A helical minibinder for an OsmC-like protein

The target was an OsmC-like protein, and its designed partner was a minibinder of 72 residues.

Target sequence: MGINNIMVYSKVVLSNKNYFATAKMKAHSVFIDIPKSEGGGDTGPTPVAYLLTAIGGCVAMTLRMYAERKNWEVGKITVNVAQLEDEDGFYLSEEISFEKEITVKQKERLLFFAGKCPVARMVKGETRTTSKII

Starting binder: SESIPEALDRFLAEIAVTEDAGEFRKLTSDGIFLIKQLIRAGDYESAYDTAERFYGRTGNQETLNIVRKLEQ

The predicted pose of the binder on its target:
């Protein structure tokens, strides 16, 4: 960590004999695993599933924040995130729906801001990564 | 696809040339929202720079409040 402040933190510990891992994030904990067909225990979501979940959560919260700023009543926000493949390779698909009726113009504005959240920046490569063994 | 800094630069350019008060207000408000997303991402340097540029171009009090908060 050097001279940089810790802004968000996750400690992941993989068990010594399998692919079961726990992650601690302040007061919260989750399990991580892989499918049995890949040699895991299937006792928690995969790392990819967590990434897709982080994207969906960040998009939903960003859209809630924007709707609140505009005083738009949109109700519950649902974001379905999938990893898909086409002839150009793998891509991520986000399907967004709102509980309440909204106008075409509201949809256009919300869609623009859906890609403008902190996690979207990370996925698009706008954040550096460093590594070291200590 | 357009990054947040690229969108903010485009908003500032459009603000400089628009003669429509409604468009000016919309671009300013949407720009502030994007600056707040930079803050959520922890990119305080970009947020500060852009908030300062928006204040200089628009005189908008919310952008000045962001600048002052980030100076702390």
């Amino acid at each position: 960590m050097g001279i940089n402040n810790i802004m968000v933190y996750s400690k992941v510990v993989l068990s010594n004999k399998n692919y079961f891992a726990t992650a601690k994030m302040k007061a919260h904990s989750v399990f991580i695993d892989i499918p049995k067909s890949e040699g895991g225990g299937d006792t928690g979501p995969t790392p990819v599933a967590y990434l897709l979940t982080a994207i969906g959560g960040c998009v939903a919260m960003t859209l809630r924040m924007y709707a609140e700023r505009k005083n738009w009543e949109v109700g519950k926000i649902t974001v379905n995130v999938a990893q898909l493949e086409d002839e150009d390779g793998f891509y991520l698909s986000e399907e967004i729906s709102f509980e309440k009726e909204i106008t075409v113009k509201q949809k256009e504005r919300l869609l623009f801001f859906a890609g403008k959240c902190p996690v979207a920046r990370m996925v698009k490569g706008e954040t550096r990564t460093t590594s070291k063994i200590i | 696809s357009e990054s947040i800094p690229e969108a903010l630069d485009r908003f500032l350019a459009e603000i400089a040339v628009t003669e429509d008060a409604g468009e000016f207000r919309k671009l300013t408000s949407d720009g502030i929202f994007l600056i707040k997303q930079l803050i959520r991402a922890g990119d305080y340097e970009s947020a500060y720079d852009t908030a300062e540029r928006f204040y200089g171009r628009t005189g908008n009090q919310e952008t000045l409040n962001i600048v002052r908060k980030l100076e702390q």

The site on the target was mostly helical. Thr62, Met65, Tyr66, Phe112, Phe113 and Pro118 formed a largely nonpolar surface, accompanied by the basic residues Arg69, Lys70, Arg109, Lys116 and Arg121. The binder met it chiefly with its second helix. All structures and effects on binding described here were computed, not measured. Each variant was made from the best design so far and compared with it. Changed residues always belonged to the binder, and the residues they touched to the target.

The first variant had valine in place of Ser1, asparagine for Glu2, valine for Ala7 and serine for Asp43. Ser1 and Ala7 had only grazed the target, while Glu2 made a backbone hydrogen bond to Lys116 and Asp43 a salt bridge with Arg121. Here the changes sharply lowered predicted binding. No reliable complex emerged; the loss of Asp43's charge may have contributed.

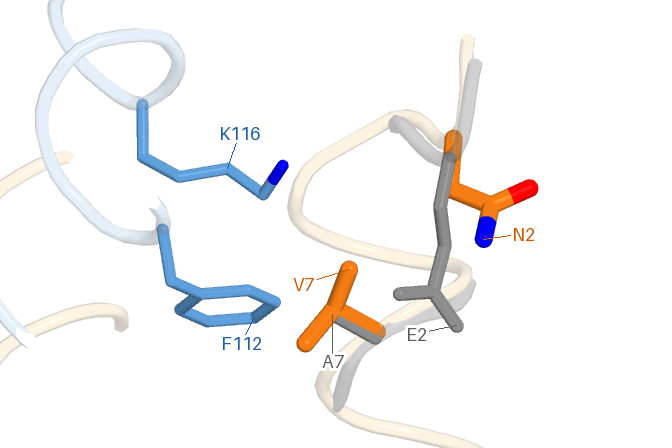
Asparagine for Glu2 and valine for Ala7, overlaid on the earlier pose near target Phe112 and Lys116, with old side chains gray, new ones orange and target residues blue. Here and below, any dashes link polar atoms that lie close in one sampled model; a bond that most other predictions lack is treated as absent in the text.

Next came lysine in place of Glu2, methionine for Phe11, asparagine for Asp30 and valine for Ile32. Phe11 had rested on Phe112 and Ile32 on Arg69, while Asp30 hydrogen-bonded to Tyr66 and paired with Arg109. For this variant, the interface was predicted to bind far worse. Its geometry was uncertain, but removing two acids plausibly reduced attraction to the basic site.

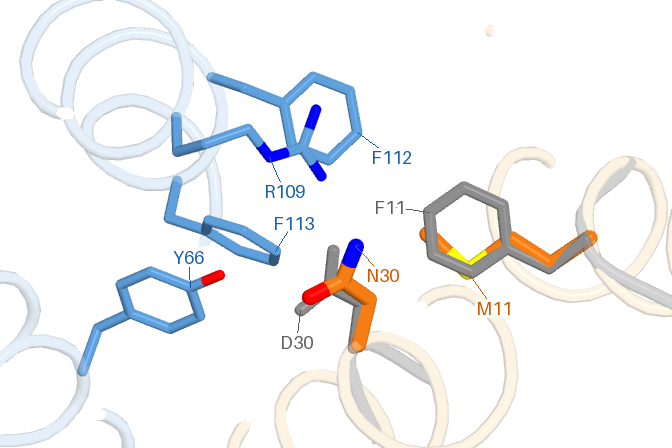
Asparagine for Asp30 and methionine for Phe11, overlaid near target Tyr66, Arg109, Phe112 and Phe113.

Leucine was then tried in place of Tyr44, which lay against Met7 from the binder's third helix. Predicted binding afterward was about the same, and tyrosine stayed. Leucine made no lasting contact, suggesting that this packing mattered little.

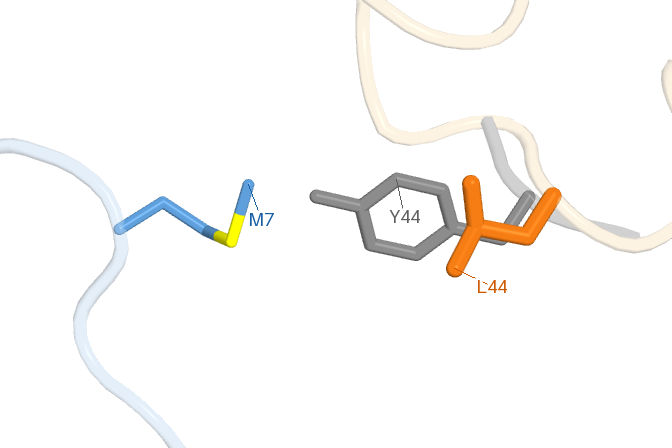
Leucine for Tyr44, near target Met7.

Another variant combined serine in place of Ile4, phenylalanine for Leu34, leucine for Lys36 and lysine for Tyr44. Ile4 had leaned on Lys116 and Arg121, Leu34 on Phe113 and Lys116, and Lys36 sat near Arg69. Here modelled binding fell steeply. The binder could not be placed reliably, perhaps because nonpolar packing at positions 4 and 34 was disturbed.

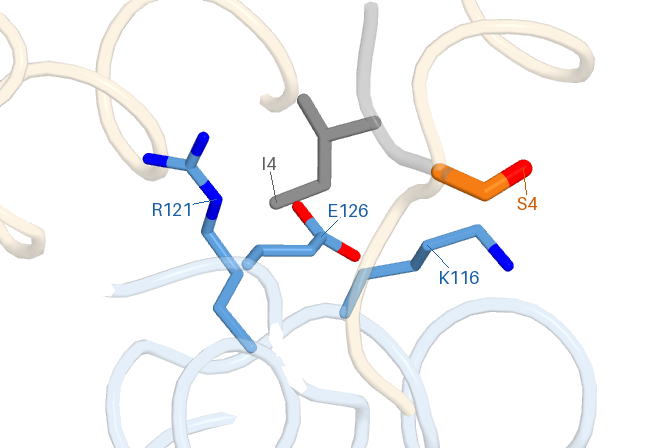
Serine for Ile4, overlaid near target Lys116, Arg121 and Glu126.

Glutamate was put in place of Pro5, a first-helix residue with no regular contact. The interface was predicted to bind better, and this became the best design so far. Glu5 formed a salt bridge with Arg121, the likely source of the gain. Elsewhere in the binder, Gln37 gained hydrogen bonds to Thr62 and the Lys116 backbone, while Arg40 lost its bond to Thr62 and Ile4 its packing on Arg121.

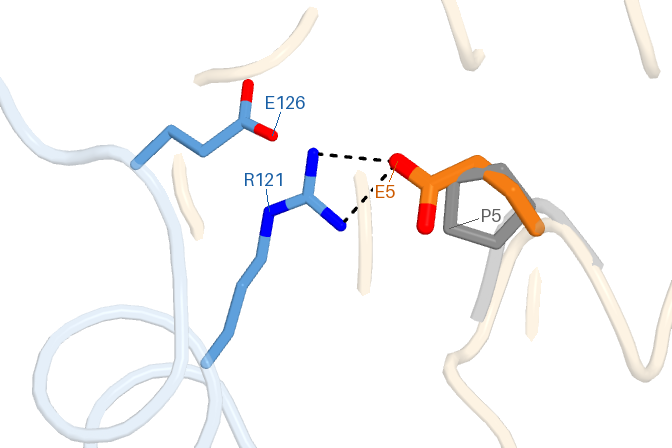
Glutamate for Pro5, near target Arg121 and Glu126.

Arginine in place of Glu5 followed, with glutamine for Ser29, lysine for Leu38 and aspartate for Glu62. Ser29 had hydrogen-bonded to Arg69, Glu62 paired with that same arginine, and Leu38 brushed Arg121. Computed binding afterward was much weaker. No dependable arrangement was found; two new positive charges near Arg121 offered one explanation.

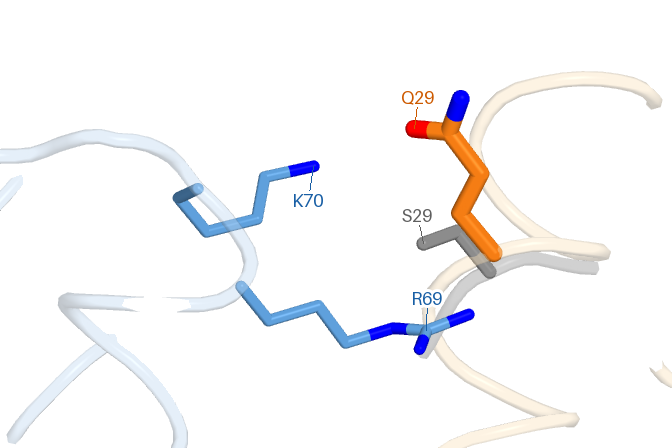
Glutamine for Ser29, overlaid near target Arg69 and Lys70.

Glutamine in place of Ser29 was then tested alone, at the second helix's contact with Arg69. Here one change greatly lowered predicted binding, and again left the complex ill defined. Glutamine can also form hydrogen bonds, so its extra length was probably the difficulty.

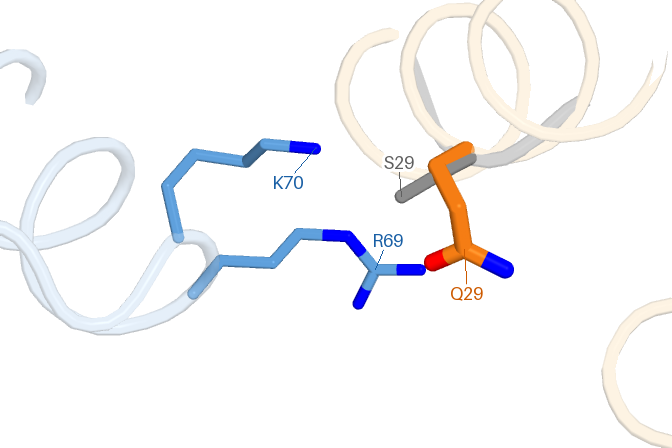
Glutamine for Ser29 alone, overlaid near target Arg69 and Lys70.

The following variant had aspartate in place of both Arg25 and Ser29, phenylalanine for Tyr44 and lysine for Ser46. Of these, only Ser29 had engaged the target closely, at Arg69. This interface was predicted to bind better, and all four changes were carried forward. Asp29 formed salt bridges with Arg69 and Lys70, and the binder's Asp30 now also reached Lys70. Phe44 lay against Met7, Asp25 made no steady contact, and Lys46 sat near the like-charged Arg121. A short acid serving two basic partners made Asp29 the likeliest contributor, though it was not tested alone.

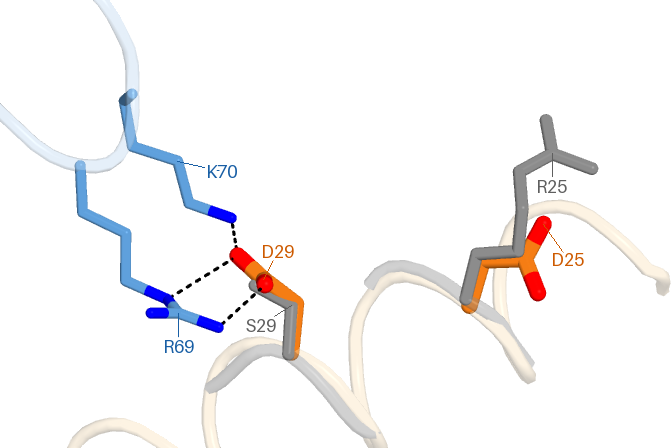
Aspartate for Ser29 and Arg25, with target Arg69 and Lys70.

Tyrosine in place of Ser1 came with glutamine for Glu2, histidine for Phe33 and tryptophan for Leu34. Ser1 had by then hydrogen-bonded to Lys124, while Phe33 nestled among Thr62, Met65, Tyr66, Arg69 and Phe113, with Leu34 alongside. Predicted binding afterward was far weaker. No credible complex resulted, possibly because a polar ring and a bulky neighbor fitted the nonpolar center poorly.

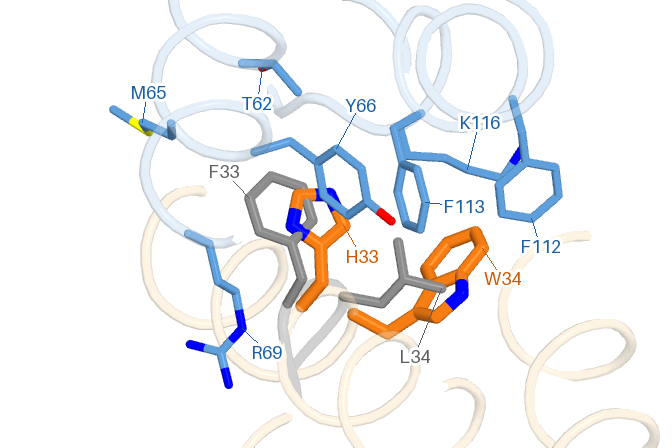
Histidine for Phe33 and tryptophan for Leu34, overlaid near target Met65, Tyr66, Phe113 and Lys116.

Valine in place of Ala7 was combined with phenylalanine for both Leu34 and Ala41, and glutamine for Asp43. Ala41 had sat against Pro118, Leu34 against Phe113 and Lys116, and Asp43 paired with Arg121. Here expected binding dropped sharply. Placement was unreliable, and either crowding or the lost charge could have been responsible.

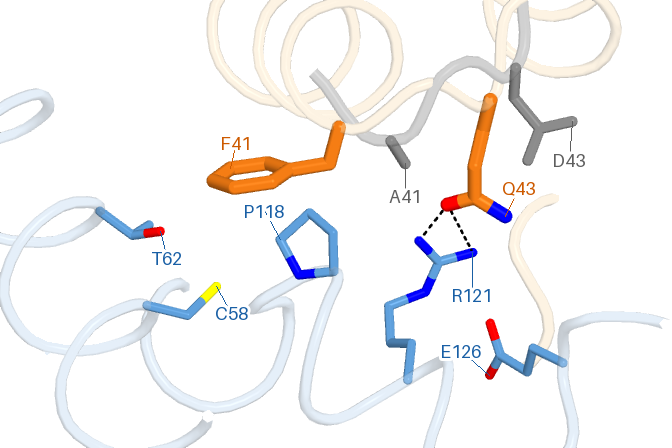
Phenylalanine for Ala41 and glutamine for Asp43, near target Pro118 and Arg121.

Aspartate was put in place of both Glu5 and Lys26, with glycine for Leu34 and arginine for Ala41. This altered contacts with Arg121, Arg109, Phe113 and Pro118, respectively. The interface was predicted to bind far worse, with no trustworthy geometry. Glycine may have left a gap and loosened the helix, and arginine may have been too large at position 41.

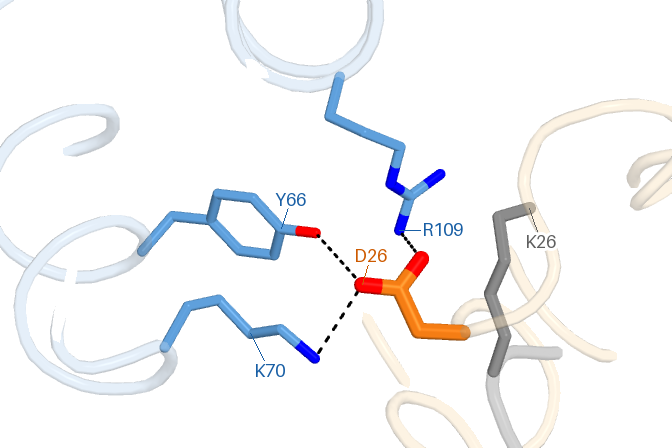
Aspartate for Lys26, near target Tyr66, Lys70 and Arg109.

Then came glutamate in place of both Ile4 and Ala41, leucine for Phe11 and tryptophan for Arg40. These had touched Lys116, Pro118, Phe112 and Met65, respectively. Modelled binding afterward was much weaker. With four packing residues altered and no reliable structure, the cause could not be assigned.

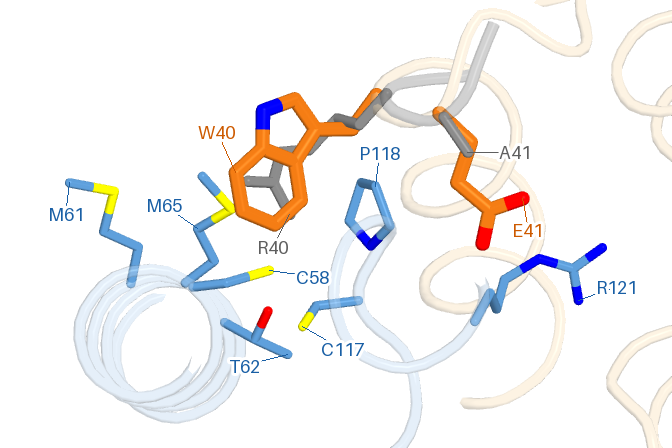
Tryptophan for Arg40 and glutamate for Ala41, near target Met65, Pro118 and Arg121.

Tryptophan was tried in place of Asp30, which touched Tyr66 and Phe113 and bridged Lys70 and Arg109. Here the change severely lowered predicted binding, leaving no convincing complex. A large neutral ring could not replace the salt bridges, and probably lacked room despite the aromatic surroundings.

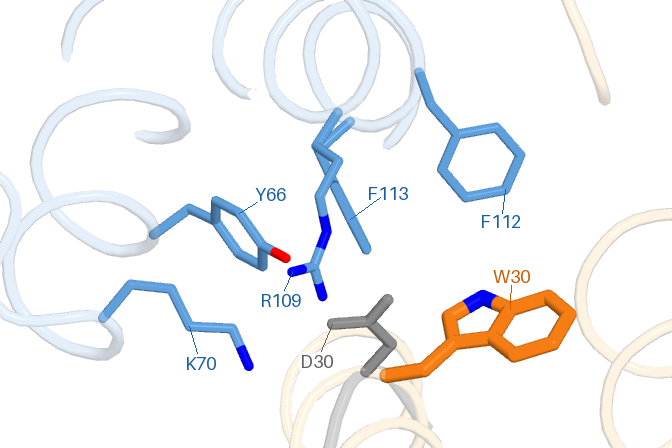
Tryptophan for Asp30, overlaid near target Tyr66, Lys70, Arg109 and Phe113.

Valine in place of Ala7 was next paired with glutamate for Lys26. Ala7 had skimmed Phe112 and Lys116, and Lys26, on the second helix, lay against Arg109. This interface was predicted to bind better, and both changes were kept. Val7 rested on Phe112, and Glu26 formed a salt bridge with Arg109. In the binder, Ile4 and Arg40 regained their earlier contacts, while Phe11 lost its packing and Gln37 its hydrogen bonds. Turning repulsion into attraction probably helped, but could not be separated from the added packing. Earlier losses involving Val7 likely arose from its companion changes.

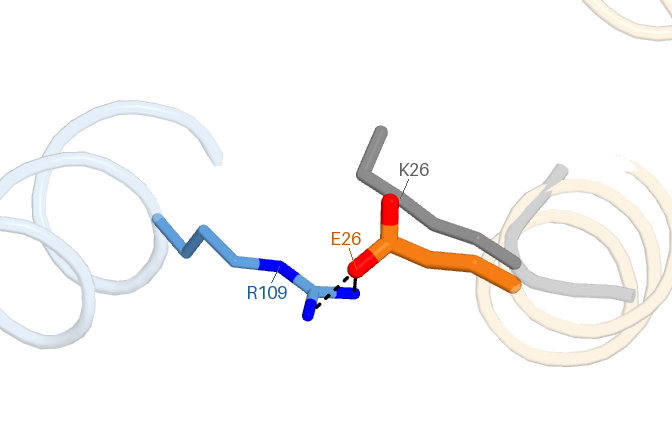
Glutamate for Lys26, near target Arg109.

Threonine in place of Ser3 accompanied isoleucine for Val67. Ser3 had grazed Glu126, and Val67 had no regular partner. Computed binding afterward was essentially the same, and neither change was kept. Neither new residue engaged the target steadily, which probably explained the result.

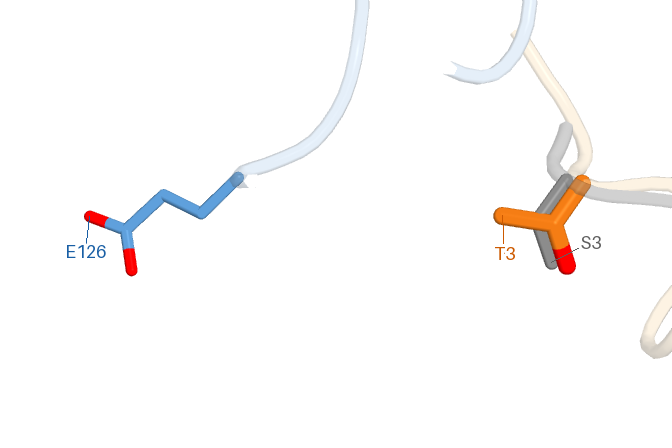
Threonine for Ser3, near target Glu126.

Another variant had serine in place of Glu2, histidine for Glu26, asparagine for Lys36 and aspartate for Glu62. The three glutamates had engaged Lys116, Arg109 and Arg69, respectively, and Lys36 lay near Arg69. Here predicted binding fell heavily. Ser2 preserved the backbone hydrogen bond, but the salt bridges from positions 26 and 62 vanished, as did Ile4's packing on Lys116. The lost charge pairs were a likely cause, with aspartate apparently too short at position 62.

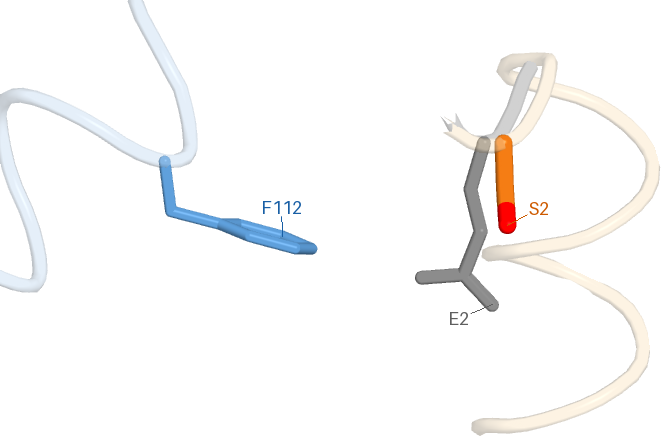
Serine for Glu2, near target Phe112.

Isoleucine in place of Glu2 was tested with tryptophan for Ser3, threonine for Glu5 and aspartate for Glu62. The old residues had met Lys116, Glu126, Arg121 and Arg69, respectively. The interface was predicted to bind far worse. Trp3 only brushed Glu126, and the backbone bond to Lys116 disappeared along with salt bridges from binder positions 5, 26 and 62, losses that probably acted together.

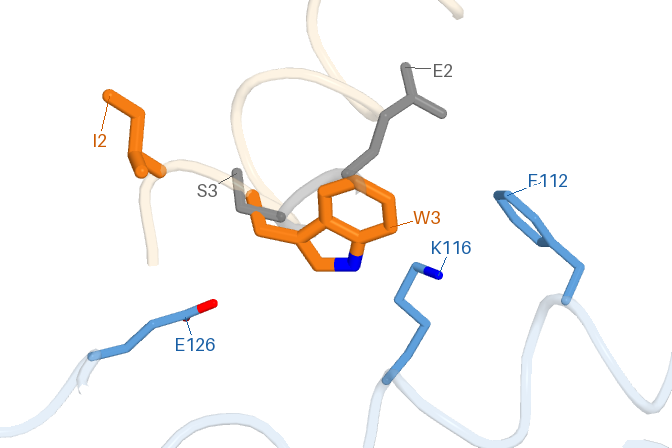
Tryptophan for Ser3 and isoleucine for Glu2, near target Phe112, Lys116 and Glu126.

Leucine in place of Lys36, near Arg69, came with tyrosine for Asp49, which had no steady contact. Expected binding afterward was about the same, and the changes were set aside. Leu36 grazed Arg69 and Tyr49 found no partner. Removing a like charge without adding an attraction seemed to offer little.

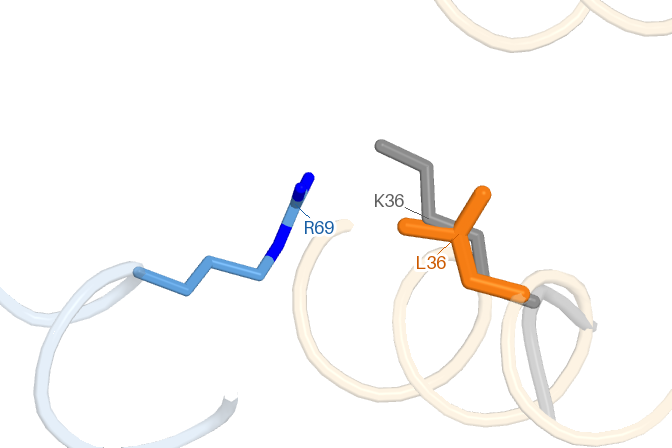
Leucine for Lys36, near target Arg69.

The best design overall carried Glu5, Val7, Asp25, Glu26, Asp29, Phe44 and Lys46. It had a confidently modelled interface and was predicted to bind far better than the starting binder.

Final binder: SESIEEVLDRFLAEIAVTEDAGEFDELTDDGIFLIKQLIRAGDFEKAYDTAERFYGRTGNQETLNIVRKLEQ

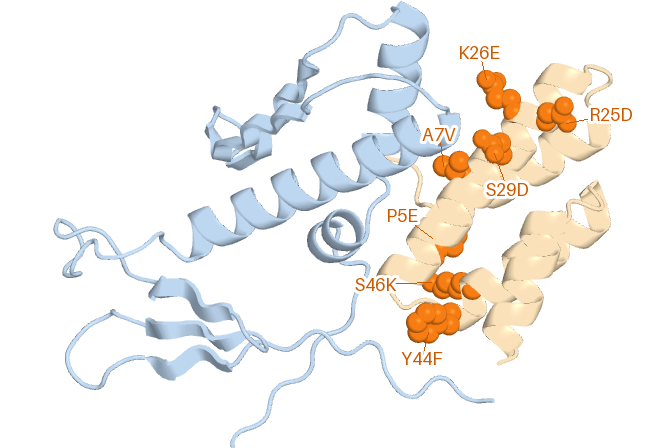
The whole final complex, with the target pale blue, the binder pale orange and side chains that differ from the start as orange spheres.

For this target, the predictions favored a nonpolar center surrounded by well-placed acids. The binder's Phe33 and Leu34 covered the surface around the target's Tyr66 and Phe113, small Ala41 fitted against Pro118, and Ile4 and Val7 added packing from the first helix. Among the binder's acids, Glu5 and Asp43 paired with Arg121, Glu26 and Asp30 with Arg109, Asp29 and Glu62 with Arg69, and Asp29 and Asp30 with Lys70. Reach appeared to matter as well as charge, with a short side chain suiting position 29 and the longer glutamate suiting position 62, whereas position 44 was tolerant.

The predictions most clearly disfavored glutamine at binder position 29 and tryptophan at 30, each tested alone. With less certainty, because the changes came in groups, they also argued against removing the paired acids, making position 33 polar, resizing Leu34 or enlarging Ala41.